# Side-chain requirements of a minibinder against a PilZ domain

The binder covered a surface of β-strands and adjoining loops on a PilZ domain protein from Desulfuromonadia, lying across it as a pair of helices, 63 residues in all.

Target sequence: MEGRKSKRLSVEVGCWLVEMDGATCLYTFDLSDEGVAVITEDPLPVGRSVILQFFTPRSASAVTLKAQVVWSRLEPEGAMGLRFVEMDVRGRETLREFMRLLLEQRQRERPVR

Starting binder sequence: SLQEALEKVMLKLGDIFVQKAKEIDDAPISFGEKKALQKELEEEFKKAMQKGKKEVKEAFAQQ

Computed backbone of the complex, before any changes:
Amino acid sequence: MEGRKSKRLSVEVGCWLVEMDGATCLYTFDLSDEGVAVITEDPLPVGRSVILQFFTPRSASAVTLKAQVVWSRLEPEGAMGLRFVEMDVRGRETLREFMRLLLEQRQRERPVR
Amino acid sequence: SLQEALEKVMLKLGDIFVQKAKEIDDAPISFGEKKALQKELEEEFKKAMQKGKKEVKEAFAQQ
Repeated sequence: MEGRKSKRLSVEVGCWLVEMDGATCLYTFDLSDEGVAVITEDPLPVGRSVILQFFTPRSASAVTLKAQVVWSRLEPEGAMGLRFVEMDVRGRETLREFMRLLLEQRQRERPVR
Repeated sequence: SLQEALEKVMLKLGDIFVQKAKEIDDAPISFGEKKALQKELEEEFKKAMQKGKKEVKEAFAQQ
């Protein structure tokens, strides 16, 4: 387990997948500082490069990242995984802050006993 | 180049439309209602992108 990308969040976050021909609103089920997995009825082929723009829960700015499809499937439900590419130091910091805010928001929204 | 100009339009529209998408996702409405509104917004993006592409292509044709 060590040396793997263990900083993975099981979260449902909206993101906007943008291409020349249109955009698609997708929701994640897994997000890390290395990549993301989304539910989609029309997964893209492996190798496809896209722009992802995540909705920021507490900021005016979207998080915009370039990504490449690394796996896709149609069963048991349509899904695809993407790895982030061309990420510089600033992009990594922005993503970390976004993930921190997501965790904070999820904790506030959960029922308290 | 034409490809660079088209990509610039795509990114600019993406920045604009993602803010609209965030407003939908933040609204106090059901997930089903959010999904329907996001679908409508996708169609608006597609139309805006088609218009933006046409304008860029016309500008290049005048060169």

All structures were computer models, and all effects on binding were predicted from them rather than measured. Each design was derived from and compared with the best so far, called the working design. Target residues are labelled as such, and all others belong to the binder.

## The central strands and neighbouring loops

The first design combined F to T at position 45 with K to F at position 53. F45 had rested against target W16, G22 and A23, while K53 had formed a hydrogen bond to the target M20 backbone and a salt bridge with target D21. This binder was expected to bind far less avidly than the working design. It could not be placed reliably, perhaps because aromatic packing and a charge pair were removed together.

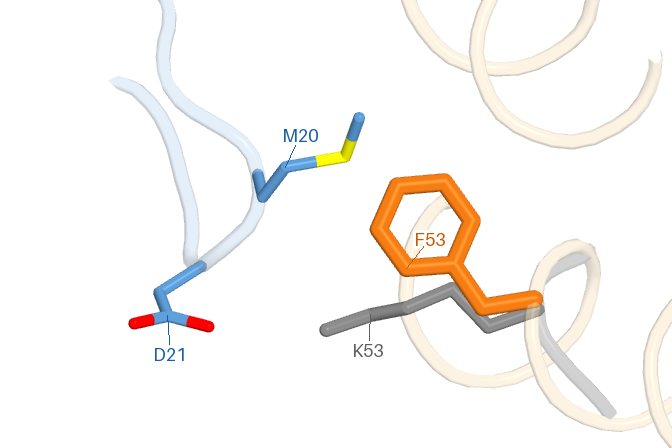
K to F at position 53 near target M20 and D21, overlaid on the earlier pose, with the old side chain gray, the new orange and the target blue. The close-ups each come from a single predicted structure, whose polar contacts are dashed; the text follows the consensus of the predictions, so the two can differ.

Next came Q to Y at position 19 and L to F at position 41. Q19 had hydrogen-bonded to the target A60 backbone, and L41 had touched target W16. Predicted binding was preserved, and the working design was retained. Both rings packed against the same partners, while D25 gained contact with target Y27 and F45 with target V18, without evident net benefit.

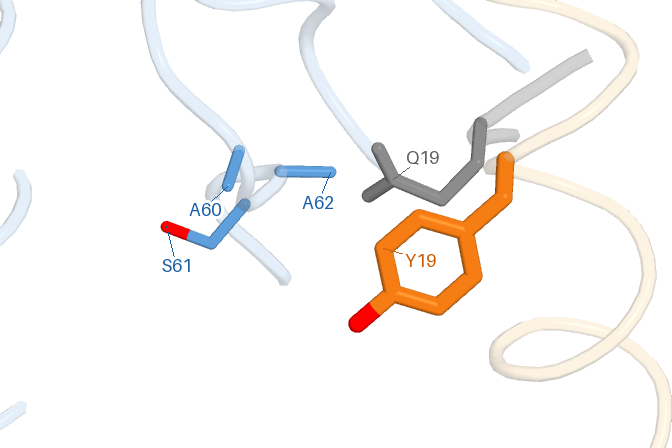
Q to Y at position 19, with target A60, S61 and A62.

L to E at position 6 and F to K at position 45 replaced a contact with target M20 and the ring beside target W16, respectively. The result was predicted to be a far poorer binder. No dependable pose emerged, plausibly because charges are costly to bury against nonpolar surfaces.

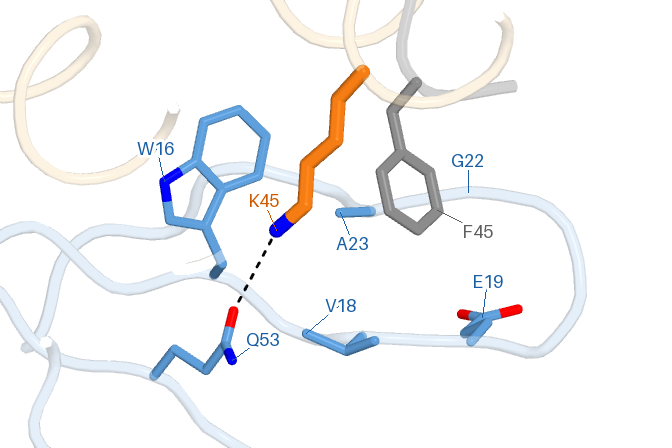
F to K at position 45, with target W16, G22 and A23.

L to F at position 11 was paired with F to L at position 17. L11 had lain against target I51, and F17 against target W16. Much less avid binding was expected, and the binder's position became uncertain. Either crowding at 11 or loss of aromatic contact at 17 could have been responsible.

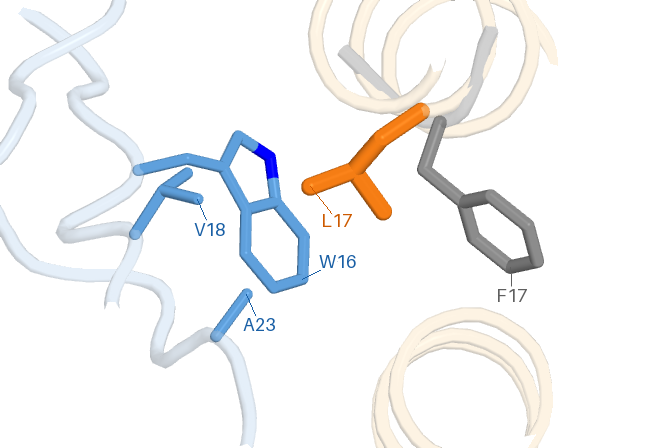
F to L at position 17, with target W16, V18 and A23.

E to M at position 7 altered a residue that had only grazed target M20, while F to V at position 17 again changed a partner of target W16. Computed binding was severely impaired, with no convincing placement. Valine, like leucine, may have been unable to replace the broad face of phenylalanine.

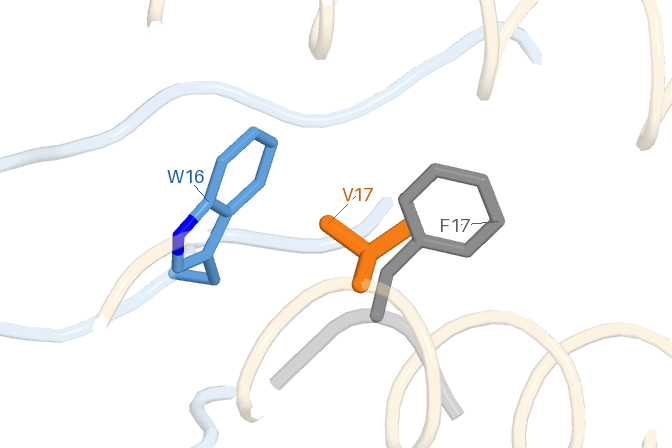
F to V at position 17, with target W16.

Another design carried A to L at position 21 and E to N at position 42. A21 had sat against target W16 and F55; E42 had touched target T24 and hydrogen-bonded to the target C25 backbone. The prediction was a much poorer binder, with no settled orientation. Leucine may have been too bulky beside the two rings, or asparagine too short to reach the backbone.

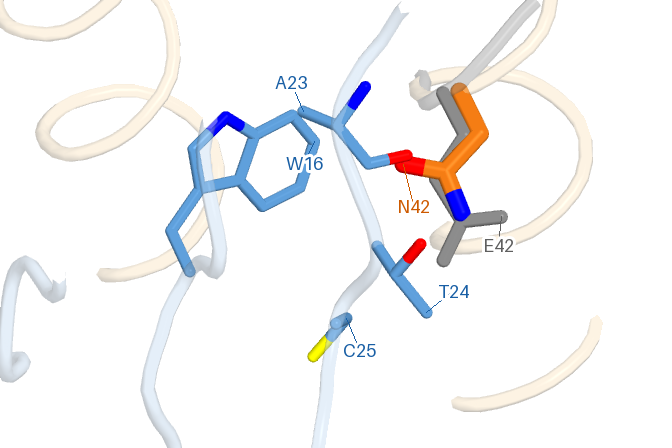
E to N at position 42, overlaid on the earlier pose, with target W16, T24 and C25.

M to G at position 10 accompanied F to Y at position 31. M10 had covered target V18, E19 and M20, and F31 had met target Y27. This binder was expected to bind far less avidly. Neither new residue held a steady contact, L6 and M49 lost target M20, and K53 lost its bridge to target D21. Glycine offers no side chain and destabilises helices, which may have loosened the whole cluster.

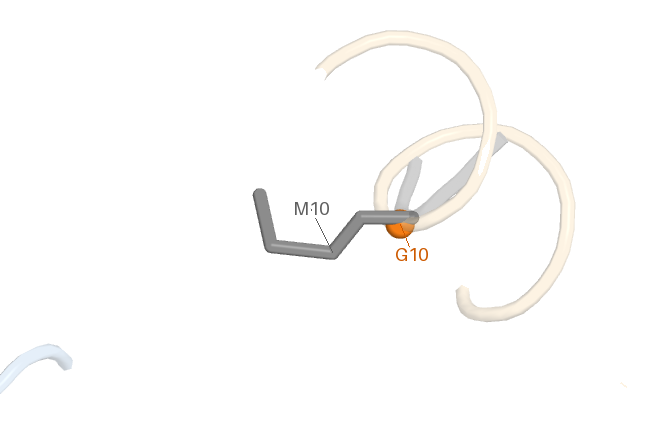
M to G at position 10, with the old binder overlaid on the new pose.

D to R at position 25 changed a neighbour of target F55, and E to A at position 42 removed the side chain that had engaged target T24 and C25. Modelled binding was greatly impaired, and the complex was poorly defined. Loss of the backbone hydrogen bond would fit both mutations at 42, although neither was tested alone.

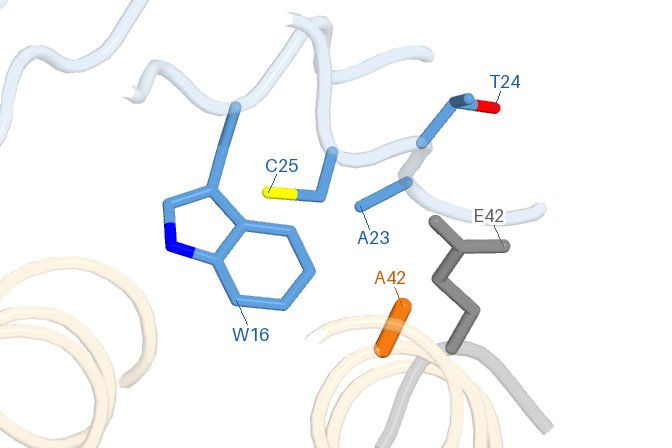
E to A at position 42, with target W16, T24 and C25.

F to L at position 17 and L to Y at position 41 changed two residues bordering target W16. A far poorer binder was predicted, without a trustworthy pose. A ring at 41 apparently could not substitute for the one at 17, though the tyrosine hydroxyl may have carried its own cost.

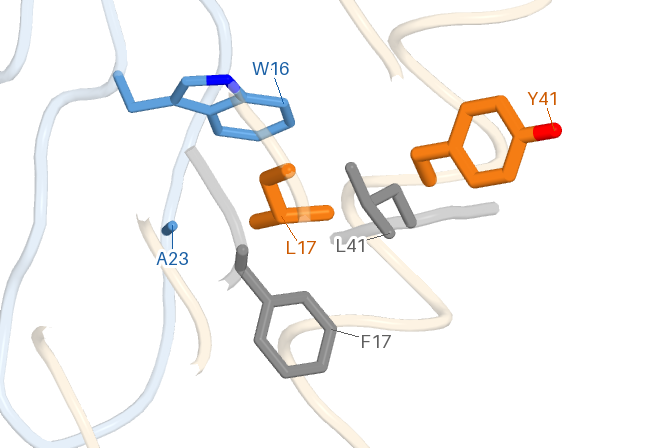
F to L at position 17 and L to Y at position 41, with target W16 and A23.

A to S at position 21 and F to Q at position 45 also replaced neighbours of target W16. The binder was expected to bind much less avidly. S21 kept its packing and hydrogen-bonded to target W16, while Q45 touched that ring and bonded to the target A23 backbone. E7 gained a salt bridge with target K66, and M49 lost target M20. The added polar bonds seemingly did not repay the lost hydrophobic burial.

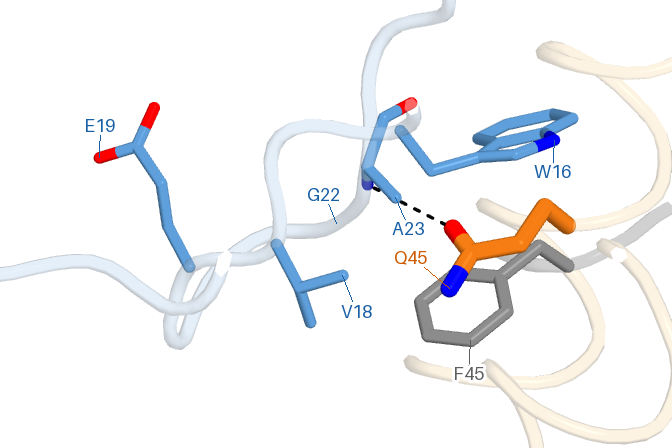
F to Q at position 45, with target W16, G22 and A23.

## The rim of the interface

Still on the starting sequence, Q to E at position 19 was combined with F to R at position 31, replacing the partners of target A60 and Y27. Predicted binding was greatly improved, and this became the working design. R31 formed a salt bridge with target E12, whereas E19 merely brushed target S61 and A62. E7 also paired with target K66, and F45 reached target V18. Better charge complementarity was a plausible cause, but neither mutation could be credited separately.

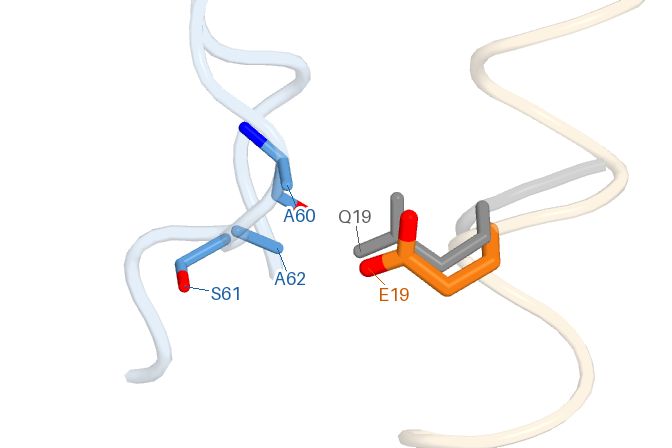
Q to E at position 19, with target A60, S61 and A62.

G to A at position 14 came with K to M at position 22. G14 had scarcely met target Q53, while K22 had lain against target F55 and hydrogen-bonded to the target S59 backbone. A poorer binder than the new working design was predicted. A14 touched target V18, and M22 contacted target F55, S61 and A62. Methionine could not supply lysine's hydrogen bond, which may have outweighed the extra packing.

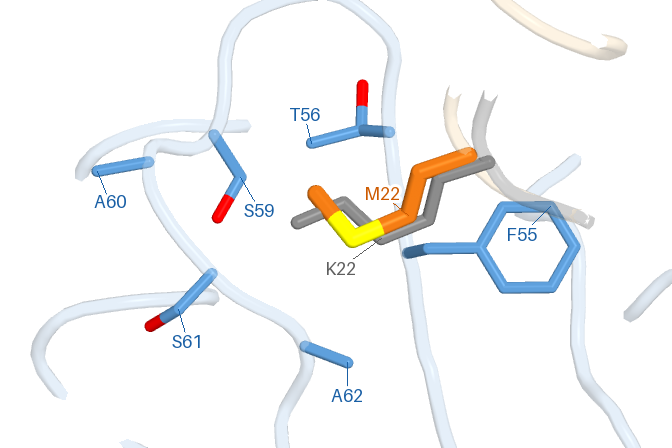
K to M at position 22, with target F55, S59, S61 and A62.

E to L at position 7 and R to E at position 31 replaced the salt-bridge partners of target K66 and E12, respectively. Far less avid binding was expected, and no reliable arrangement was found. Besides the loss of both pairs, repulsion between E31 and target E12 may have contributed.

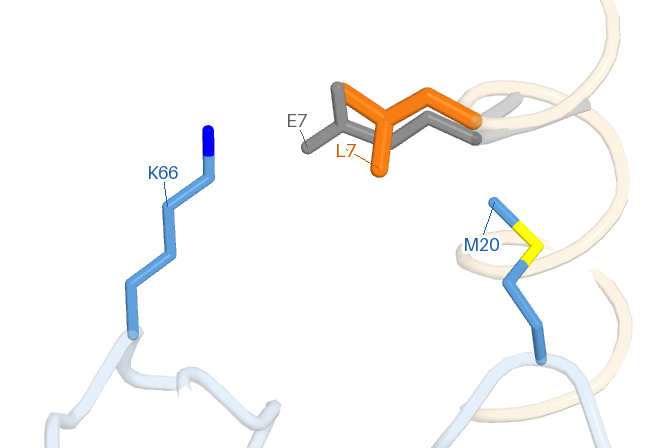
E to L at position 7, overlaid on the earlier pose, with target M20 and K66.

## The surface around target F55 and the adjacent strands

The next design introduced D to F at position 25 and D to A at position 26. D25 had touched target Y27 and F55, hydrogen-bonding to the former, and D26 had made no lasting contact. Computed binding was improved, and both mutations entered the working design. F25 spread across target E12, V13, G14, Y27, F55, T56 and P57, and A26 also met target P57. Broader nonpolar packing probably helped, as might the removal of negative charge near target E12.

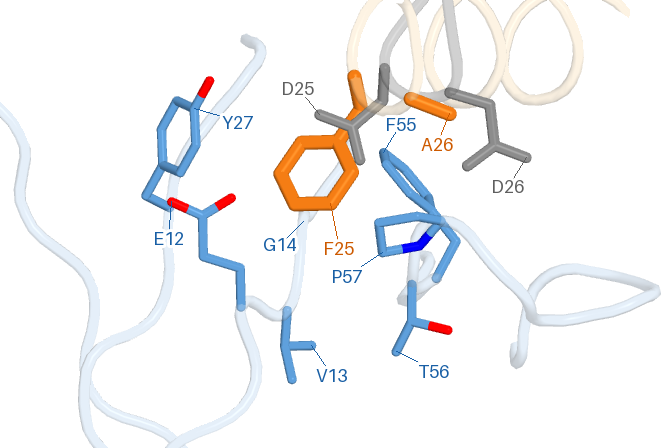
D to F at position 25 and D to A at position 26, with target E12, Y27, F55 and P57.

D to T at position 15 changed a hydrogen-bond partner of target Q53, while F to I at position 25 replaced the newly placed ring. This was predicted to be a poorer binder. T15 kept the bond, but I25 did not reach target E12, V13 or G14, and A21 lost target W16. Hydrophobicity without the ring's reach appeared insufficient.

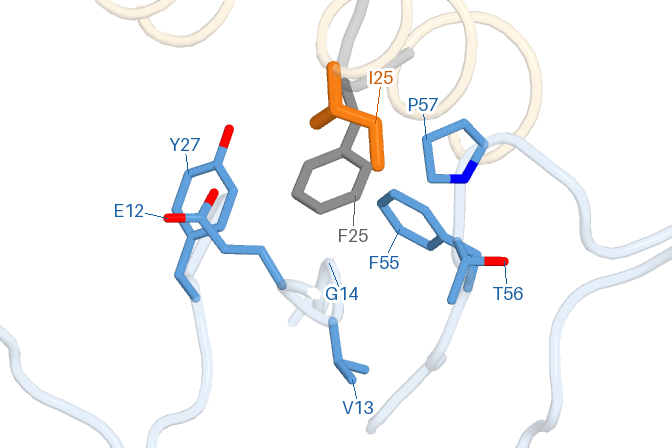
F to I at position 25, with target E12, V13, G14, Y27 and F55.

G to A at position 14 returned alongside M to L at position 49. G14 had skimmed target W16, V18 and Q53, and M49 had rested on target M20. The binder was expected to bind about as avidly as the working design, which was kept. A14 met target V18, and L49 touched target M20 and D21. This tolerance suggested that the earlier decline with A14 owed more to the mutation at 22.

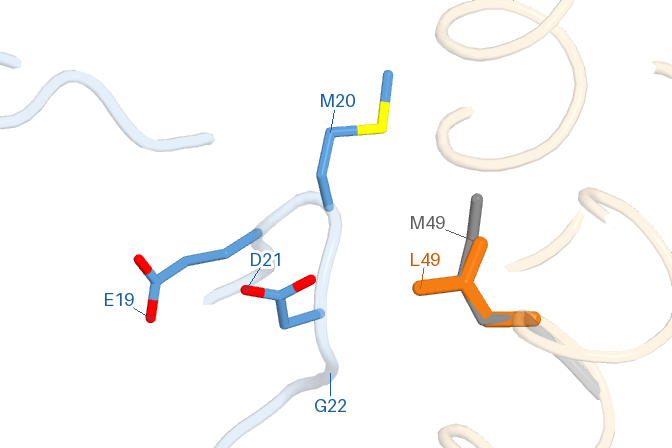
M to L at position 49, with target M20 and D21.

K to A at position 34 was joined by F to G at position 45. K34 had made marginal contact with target Y27, whereas F45 had covered target W16, V18, G22 and A23. Predicted binding was severely impaired, and the pose was unresolved. Loss of the ring was the likelier cause, consistent with every other replacement at 45.

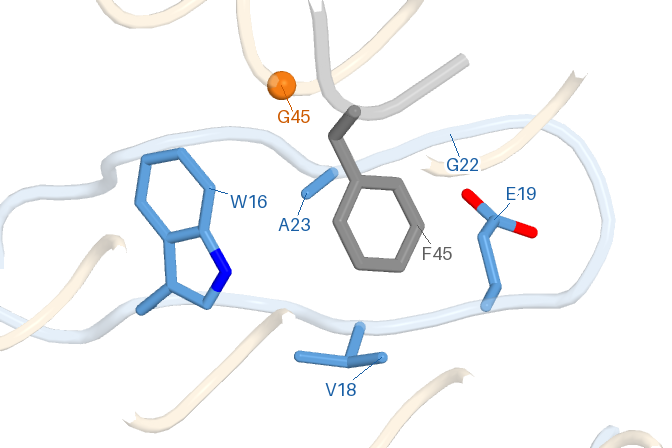
F to G at position 45, with target W16, V18, G22 and A23.

E to F at position 7 changed a residue that by then only grazed target M20, and F to D at position 25 restored aspartate where the ring had spanned target E12, Y27 and P57. The prediction was a poorer binder. F7 reached target I51 and K22 gained target P57, but D25 contacted only target Y27 and F55. Its recovered hydrogen bond to target Y27 apparently did not offset the lost packing.

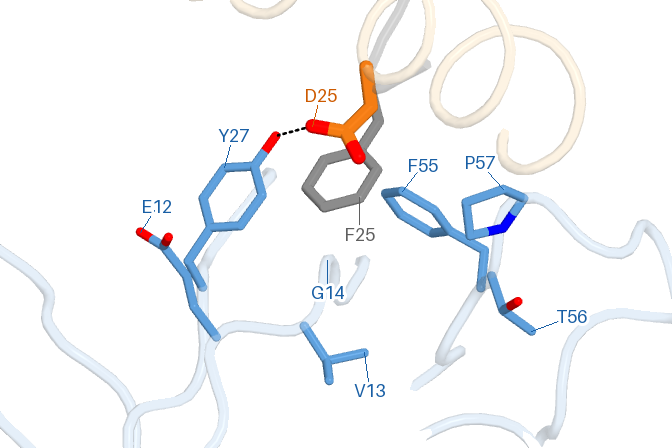
F to D at position 25, with target E12, Y27, F55 and P57.

## The interface as a whole

The best design carried Q to E at position 19, D to F at position 25, D to A at position 26 and F to R at position 31. It was predicted to bind far better than the start, through a confidently modelled interface.

Final binder sequence: SLQEALEKVMLKLGDIFVEKAKEIFAAPISRGEKKALQKELEEEFKKAMQKGKKEVKEAFAQQ

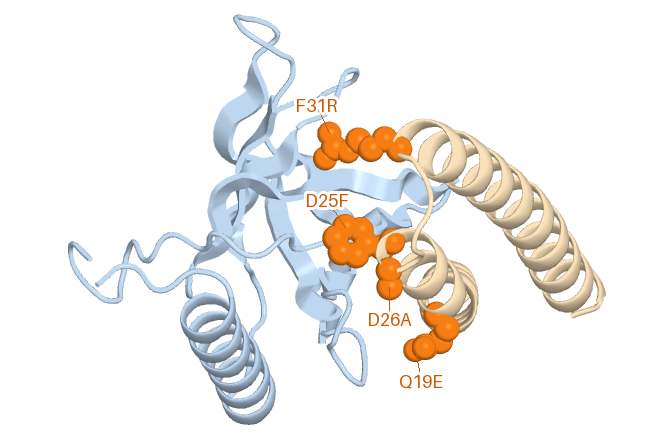
The final complex, with the target pale blue, the binder pale orange and the mutated side chains as orange spheres.

Because mutations came in pairs, individual preferences remained inferences. The predictions favoured a nonpolar enclosure of target W16, with phenylalanine at binder positions 17 and 45, a small alanine at 21, and hydrophobic residues at 18 and 41. They also favoured a broad ring at 25 beside alanine at 26, and nonpolar side chains at 6, 10 and 49 around target M20.

Among polar residues, the favoured design kept K22, E42 and K53 bonded to the target backbone, with K53 also pairing with target D21. E19 and R31 were favoured together, although neither held a steady contact in the final model, leaving their contribution there unexplained. Alanine at 14, tyrosine at 19, phenylalanine at 41 and leucine at 49 appeared tolerable. The predictions argued against removing the rings at 17, 25 or 45, crowding position 21, placing glycine at 10 or acidic residues near target E12, and trading central hydrophobic packing for hydrogen bonds.